Antibody variants against a bacterial ribonuclease P protein

Target, the ribonuclease P protein component: MPISSTSLAISDCKIGEVNYKSRNTRGTRCNNFEIRACKVKPLRHHPDKLTRKSEFQRGYKQGRKYWDRYFVIYVCVNHTSTTRLGITMSKKVGGSVQRNRVRRLVRESYRNLKPKLRTGLDVIVIGRRVATSLKLQDAQSALFHLFRRAKIVT

Starting antibody Fv: VH: QVHLQQSGAELLRPGTSVKMSCKASGYTFTDLLIGWTKQRPGHGLEWIGDIDIEFGFKNYNEKFKGKATLTADKSSSTAYMQFSSLTSEDSAIYYCARDLDSAYYPHSHDYWGQGTSVTVSS VL: DIILTQDELSNPVTSGESVSISCRSSKSLLLIFGKSGLNWFLQRPGQSPQLLIYLAKNRFSGVSDRFSGSGSGTDFTLEISRVKAEDVGVYYCQQDLSNPLTFGGGTKLEIK

Predicted starting complex, target first:
């Protein structure tokens, strides 16, 4: 019988499997639903955060992109009721101190803006070198503009 | 000391193409976008598009898609715009400009090149 | 496309007087924190445009405090106090909220 509406294991099998045949030598097994039905997210998974490389790759491949000098964003519809955030950095951002500062700016900006965003989206934010000098309010303004251009502000 | 030096005036025939340049100095070229704007007498200013130097992403005004091609060479700190299939309506001054170096809204342009005059005549 | 409408000045301005230049937007340019995505440029005769005001109200570095921007949403004003000969040129408003970026038709300032 078909699975419950919460079968993200099915979505994982659908979403990213370009090499499904090789990784999935039992492969079409995502359709064999028992315990091995793609293990839809561990219960300890952060439902509002992108953490896996495949989730980022899906966003880059399927998402619409918008950018300014501070940030690049990718936005795509996901299969959940929750909008999730992934953060990464341009190669130009430099060392760990600068990367952590930009990550904190993005995280705090997103926390303040999330109530104004549509649900069910994967949002990837790439921090850029120039963002390292922003104050929080300016980072929040820059991200809001990108979100508005992406038409994800309600 | 931010400076955008544009290539010289062009006199061209209809149906040909032109590639104009915008050499940037006084800042880190990959940090900011370069935008291009057309100015014809009687038609004001028209935004053509911009290019993100670091990632190579391009935005075009739909009016200029297929007409304009934006590129950049990081090693020479130079942005380029090529126009194809020239007509007399392409006779204009073309400016490059870089992003505003301030806290917000990167599509405003703080420093502009001197302009490249393009004249298309038979 | 967002259309920006600028009115003409009816007459040349007397040196030393103040002038107001208007810009109206076909759609709201309002952003977060009360900011609006509207910029002002001056193009002096024979020169390229130069940025005066960004986000409706912020003077760009090196711009005289005789220039001030006001307004929000759809209606914007550039004020120029104590107009000088160097202020002669065409003033453009520009929105950078959405693609395509668009400019107003320009307002020519002349001094009698």
């Amino acid at each position: 019988m078909p699975i419950s509406s919460t079968s993200l294991a099915i979505s994982d099998c659908k979403i990213g499997e370009v090499n499904y045949k090789s990784r999935n030598t039992r492969g079409t097994r995502c359709n064999n639903f028992e315990i091995r039905a793609c293990k839809v997210k561990p219960l300890r998974h952060h439902p509002d955060k992108l953490t896996r490389k495949s989730e980022f790759q899906r966003g880059y491949k399927q998402g619409r992109k918008y950018w300014d000098r501070y940030f690049v964003i990718y936005v795509c519809v996901n299969h959940t009721s929750t909008t999730r955030l992934g953060i990464t950095m341009s190669k130009k951002v430099g060392g760990s101190v600068q990367r952590n500062r930009v990550r904190r700016l993005v995280r705090e900006s997103y926390r303040n803006l999330k109530p104004k965003l549509r649900t069910g989206l994967d949002v990837i934010v790439i921090g850029r070198r120039v963002a390292t000098s922003l104050k929080l309010q300016d980072a929040q303004s820059a991200l809001f503009h990108l979100f508005r251009r992406a038409k994800i502000v309600t | 000391q931010v400076h955008l030096q544009q290539s010289g005036a062009e006199l061209l025939r209809p149906g040909t193409s032109v590639k104009m340049s915008c050499k940037a100095s006084g800042y880190t070229f990959t940090d900011l976008l370069i935008g291009w704007t057309k100015q014809r007498p009687g038609h004001g200013l028209e935004w053509i598009g911009d290019i993100d130097i670091e990632f190579g992403f391009k935005n075009y005004n739909e009016k200029f898609k297929g007409k304009a091609t934006l590129t950049a060479d990081k090693s020479s700190s130079t942005a380029y715009m090529q126009f194809s299939s020239l007509t007399s309506e392409d006779s204009a001054i073309y400016y490059c400009a870089r992003d505003l170096d301030s806290a917000y809204y990167p599509h405003s342009h703080d420093y502009w090149g001197q302009g490249t005059s393009v004249t298309v005549s038979s | 496309d967002i259309i920006l409408t600028q009115d003409e000045l009816s007459n040349p301005v007397t040196s030393g007087e103040s002038v107001s230049i208007s810009c109206r937007s076909s759609k709201s340019l309002l952003l977060i924190f009360g900011k609006s995505g509207l910029n002002w440029f001056l193009q002096r005769p024979g020169q390229s445009p130069q940025l005066l005001i960004y986000l409706a109200k912020n003077r760009f570095s090196g711009v005289s405090d005789r220039f001030s921007g006001s307004g929000s949403g759809t209606d914007f004003t550039l004020e120029i106090s104590r107009v000088k000969a160097e202020d002669v040129g065409v003033y453009y408003c520009q929105q950078d909220l959405s693609n395509p970026l668009t400019f107003g038709g320009g307002t020519k300032l002349e001094i009698k």

The site spanned two neighbouring surfaces of the target. The heavy chain (HC) mainly covered strands and loops around Trp67, Arg69, Val72 and Arg128, while the light chain (LC) lay along the helix bearing Gln137 to Arg148. Antibody residues carry an HC or LC prefix here, and unprefixed residues belong to the target. Numbering is sequential along each chain and follows no antibody scheme.

Nothing was measured at the bench: all structures and all effects on binding were model predictions. Each variant was built on, and compared with, the incumbent, meaning the best design up to that point.

1. HC F55D made predicted affinity fall sharply, and the change was dropped. In CDR-H2, HC Phe55 had rested against Val72 and Arg128. The variant could not be placed reliably on the target. Aspartate might in principle pair with the arginine, but it probably could not replace the ring's nonpolar cover over the valine.

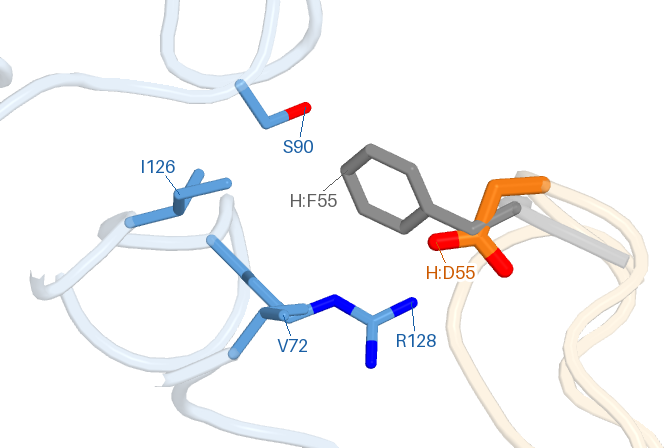
HC F55D overlaid on the earlier pose near Val72 and Arg128, with the old side chain gray, the new one orange and target residues blue. Only one of the repeated predictions is pictured each time, with dashes for its possible hydrogen bonds; the discussion ignores those that don't recur across predictions.

2. HC E54R was predicted to bind far more weakly and was discarded. HC Glu54, also in CDR-H2, had formed a salt bridge with Arg128, hydrogen-bonded to Ser90 and lain against Lys92. No dependable pose emerged with arginine, which would likely be repelled by this positively charged patch.

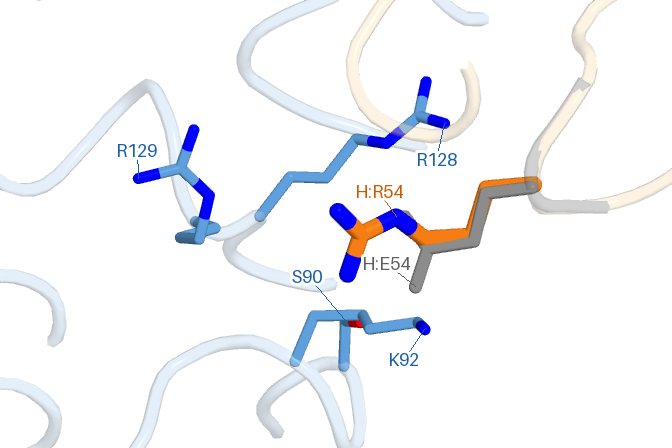
HC E54R overlaid on the earlier pose beside Ser90, Lys92, Arg128 and Arg129.

3. LC K35Y gave a poorer predicted binder, so the lysine stayed. From CDR-L1, LC Lys35 had made a salt bridge with Asp138 on the helix, whereas tyrosine only grazed Gln137. The variant apparently gave up a charge pair and received little in return.

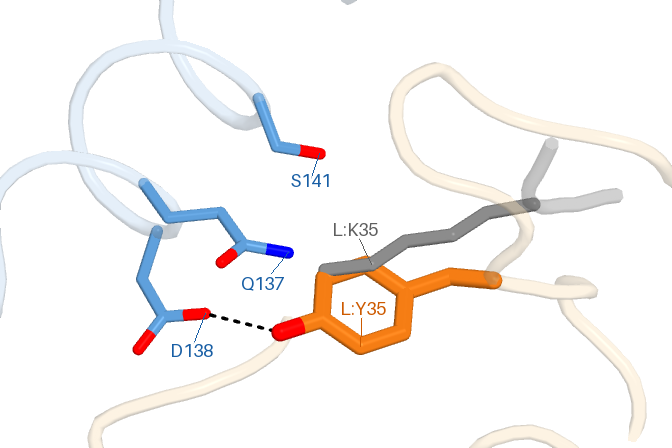
LC K35Y near Gln137, Asp138 and Ser141.

4. HC L33W was expected to reduce affinity greatly and was rejected. HC Leu33 in CDR-H1 had nestled against Arg69. Tryptophan can stack on arginine, but its much larger ring may not have fitted here. The variant's pose was too uncertain to confirm this.

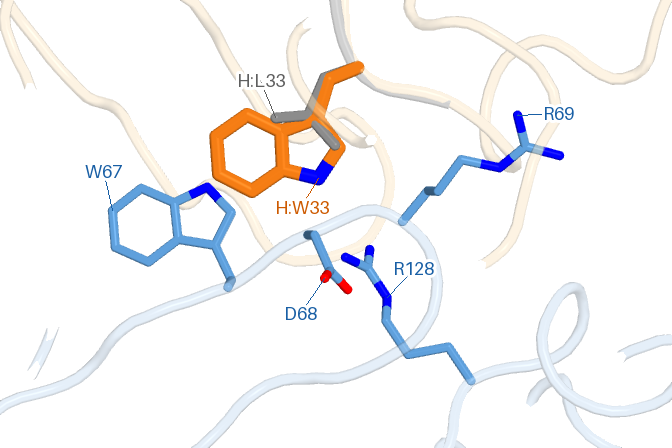
HC L33W overlaid on the earlier pose near Trp67, Asp68, Arg69 and Arg128.

5. With HC E54S, predicted affinity fell steeply, and the incumbent stood. The variant had no trustworthy pose. Serine is short and neutral, so it could not reproduce the salt bridge from HC Glu54 to Arg128 and might not reach Ser90 or Lys92. Since removing the charge and reversing it both fared badly, the acidic side chain itself seemed to matter.

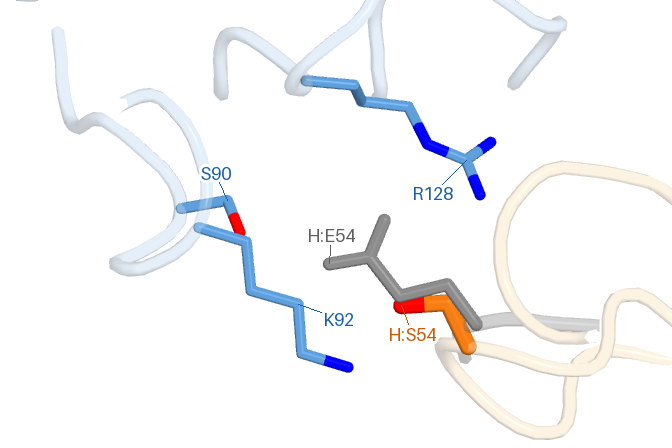
HC E54S near Ser90, Lys92 and Arg128.

6. HC D52F was predicted to be very harmful and was set aside. HC Asp52 in CDR-H2 had sat against Trp67 and paired with Arg128, the partner it shared with HC Glu54. The model found no convincing placement for the variant. Any aromatic contact with Trp67 was presumably outweighed by the lost charge, the added bulk or both.

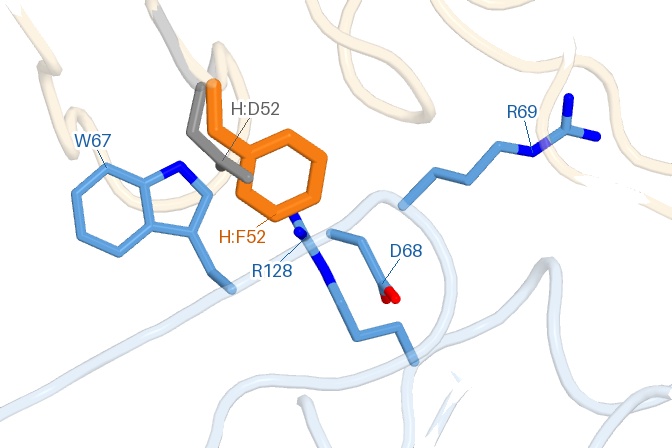
HC D52F overlaid on the earlier pose beside Trp67, Arg69 and Arg128.

7. HC L33D produced a much poorer predicted binder and was not kept. An acid next to Arg69 might have formed a salt bridge, but the leucine's contact gave way to an unreliable pose. With tryptophan also disfavored, the position appeared to need a nonpolar side chain of moderate size.

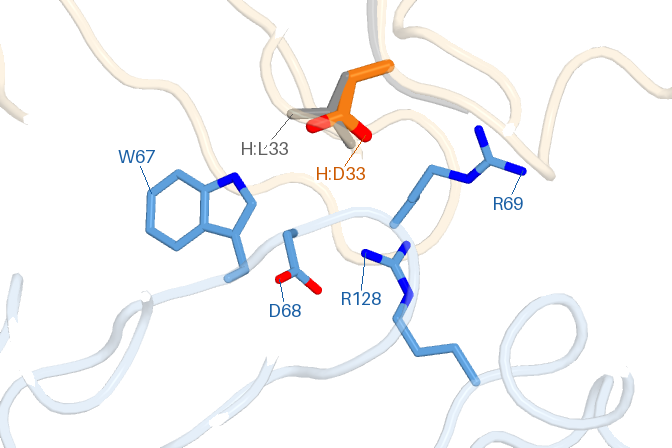
HC L33D overlaid on the earlier pose near Trp67, Asp68 and Arg69.

8. HC F55E was expected to reduce affinity severely, leaving the incumbent in place. As with aspartate, the binding geometry was unresolved. Glutamate's extra reach did not make up for the ring that had covered Val72 and Arg128, which suggested that this spot needed nonpolar surface more than another negative charge.

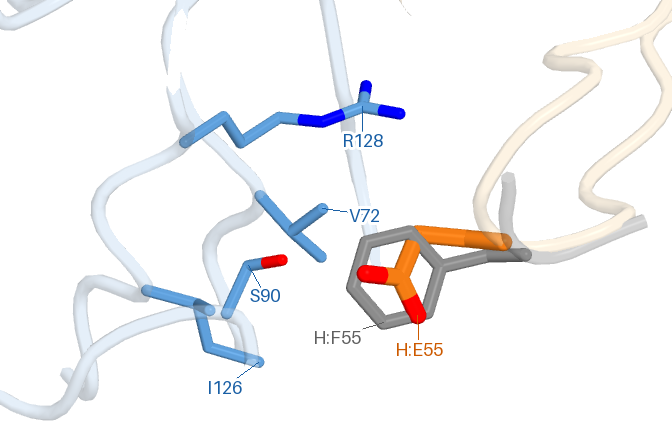
HC F55E overlaid on the earlier pose near Val72, Ile126 and Arg128.

9. HC Y104S was predicted to bind more tightly and became the incumbent. In CDR-H3, HC Tyr104 had only brushed Tyr70 and Asp138. Serine made no lasting contact of its own, but HC His107 now lay against Arg149. The benefit was probably indirect, with removal of a bulky, little-used ring letting the loop settle differently.

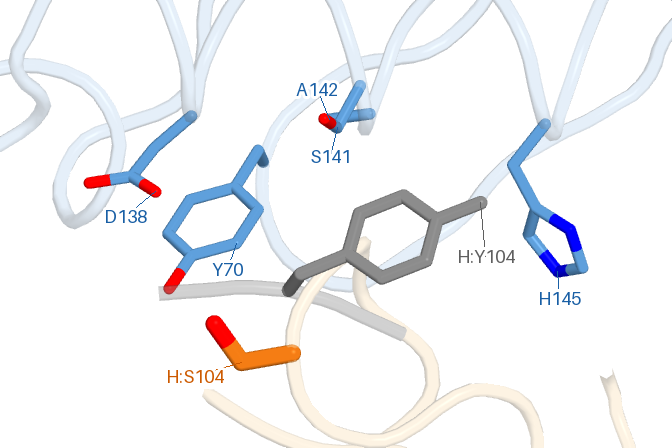
HC Y104S near Tyr70, Asp138, Ser141 and His145.

10. HC Y105G raised predicted affinity and was carried forward with HC Y104S. HC Tyr105 had hydrogen-bonded to His145 in the starting design, but had no persistent target contact in the incumbent. Glycine made a backbone hydrogen bond to Arg69. Its conformational freedom may have let CDR-H3 turn its main chain toward the target.

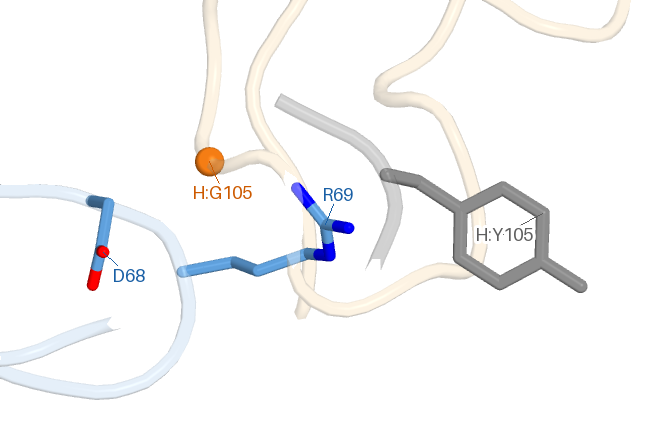
HC Y105G near Asp68 and Arg69, with the previous binder overlaid on the new pose.

11. LC N99D was expected to enhance affinity and joined both CDR-H3 changes in the incumbent. In CDR-L3, LC Asn99 had hydrogen-bonded to Arg149 on the helix, and aspartate turned that link into a salt bridge. The two side chains are nearly the same shape, so the gain plausibly came from adding charge where the geometry already fitted.

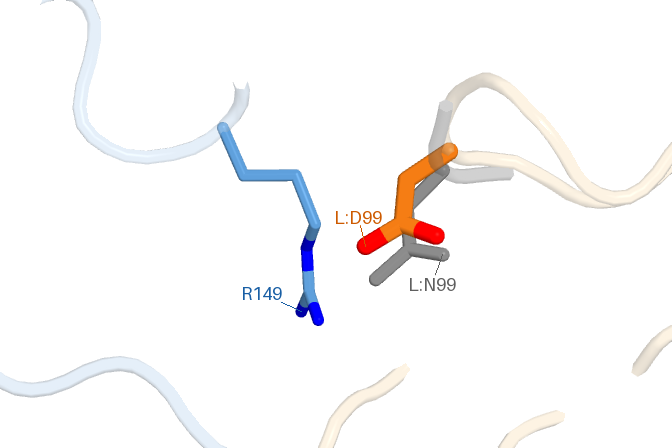
LC N99D beside Arg149.

12. HC A103K left predicted affinity about the same and was not adopted. HC Ala103 in CDR-H3 had made only glancing contact with Tyr70, Leu134 and Asp138. Lysine leaned on His145 instead, and LC Asp96 gained a backbone hydrogen bond to that histidine. The lysine formed no salt bridge, and the new contacts brought no evident net benefit.

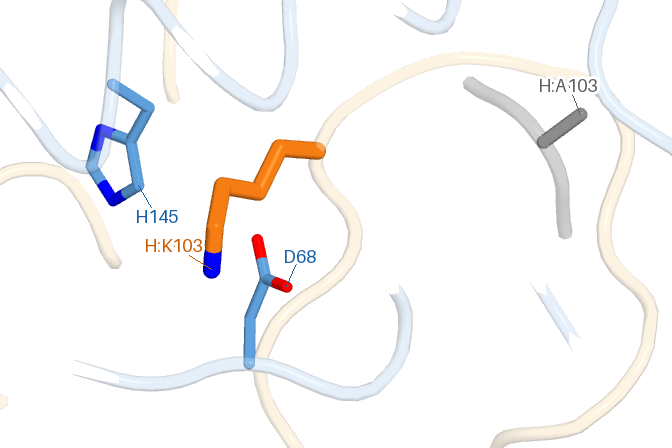
HC A103K near Asp68 and His145, with the previous binder overlaid on the new pose.

13. LC F33Y was predicted to bind more weakly, so phenylalanine was retained. Tyrosine preserved this CDR-L1 residue's contacts with Gln137 and Gln140 and added a hydrogen bond to Gln140. LC Ile32 also met Gln140, and the LC Asp96 backbone bond to His145 appeared, but HC Asp31 lost a salt bridge it had with Lys92 in the incumbent. The local contacts did not explain the decline; a small shift of the whole antibody may have cost that distant charge pair.

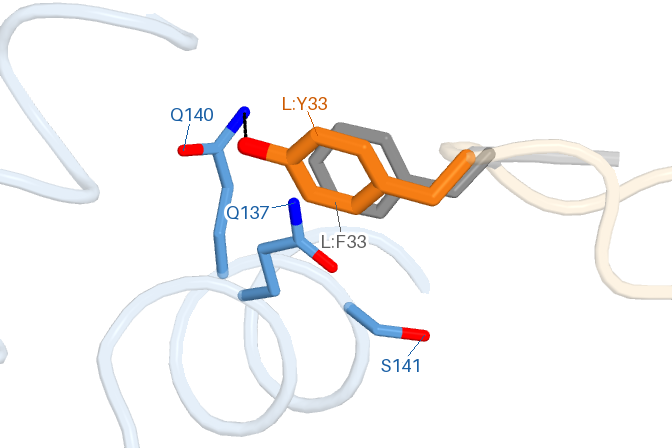
LC F33Y beside Gln137, Gln140 and Ser141.

14. HC F57M lowered predicted affinity by a large margin and was abandoned. HC Phe57 in CDR-H2 had covered Lys65, Trp67 and Val72 on the strands. Methionine still reached Lys65 and Trp67 but lost Val72. LC Ile32 again gained contact with Gln140, and LC Asp96 its backbone bond to His145, without compensating. A flexible chain probably filled this surface less well than a flat ring.

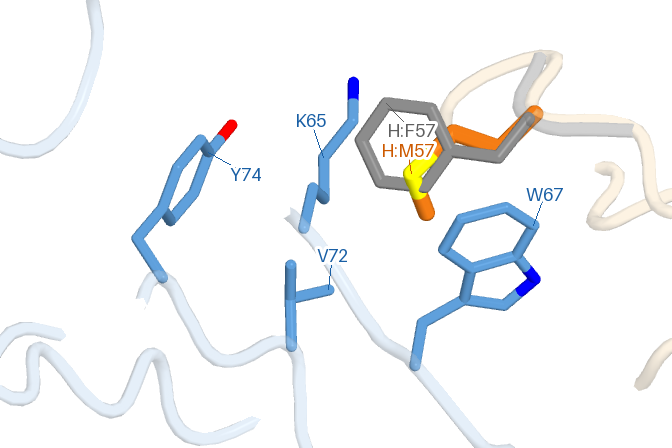
HC F57M against Lys65, Trp67, Val72 and Tyr74.

15. LC I32W was a far poorer predicted binder and was not taken up. LC Ile32 in CDR-L1 had fitted against Ser141 and Phe144. Tryptophan kept Phe144, left Ser141 and extended to Leu113 and Lys116 on another helix. The ring may have been too large for the isoleucine's niche, so its longer reach came with a worse fit.

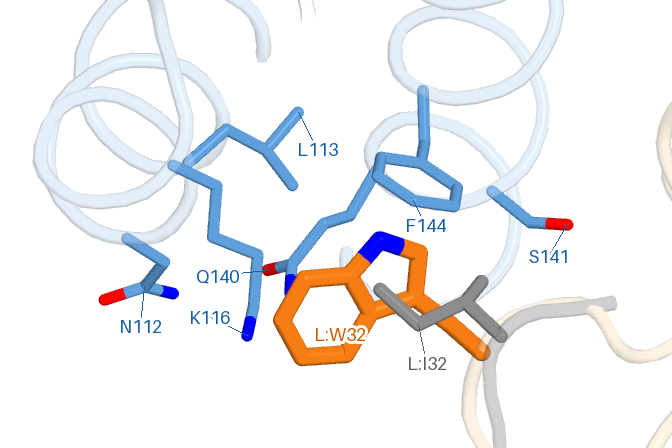
LC I32W among Leu113, Lys116, Ser141 and Phe144.

The best design overall carried HC Y104S, HC Y105G and LC N99D. It was predicted to bind far more tightly than the start, and its interface was modelled with confidence.

Final design: VH: QVHLQQSGAELLRPGTSVKMSCKASGYTFTDLLIGWTKQRPGHGLEWIGDIDIEFGFKNYNEKFKGKATLTADKSSSTAYMQFSSLTSEDSAIYYCARDLDSASGPHSHDYWGQGTSVTVSS VL: DIILTQDELSNPVTSGESVSISCRSSKSLLLIFGKSGLNWFLQRPGQSPQLLIYLAKNRFSGVSDRFSGSGSGTDFTLEISRVKAEDVGVYYCQQDLSDPLTFGGGTKLEIK

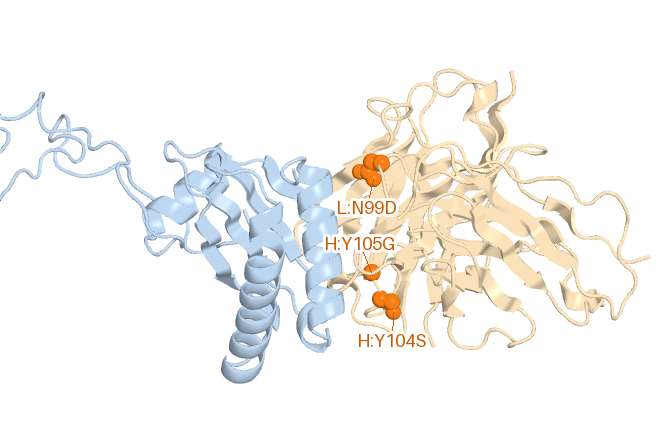
The final complex, with the target pale blue, the binder pale orange and the side chains that differ from the start as orange spheres.

Against this target, the predictions favored acids facing the basic side chains: HC Asp52 and HC Glu54 at Arg128, and LC Asp99 at Arg149. The target's acidic Asp138 was better matched by LC Lys35 than by tyrosine. In the final model, HC Asp31 also paired with Lys92 and Arg129, and HC Asp99 with Arg69, though neither antibody position was varied.

The predictions also favored nonpolar side chains of the right shape: aromatic HC Phe55 and HC Phe57 over the Val72 patch, medium-sized HC Leu33 at Arg69, and LC Ile32 and LC Phe33 along the helix. In CDR-H3, small residues were preferred to tyrosine at HC 104 and 105, while HC 103 tolerated lysine.

The changes to avoid, by these predictions, were removing established charge pairs, trading a nonpolar contact for an acid merely because an arginine was close, enlarging HC Leu33 or LC Ile32 to tryptophan, and replacing the HC Phe57 ring with a flexible chain. An extra hydrogen bond, as with LC F33Y, did not by itself mean tighter predicted binding.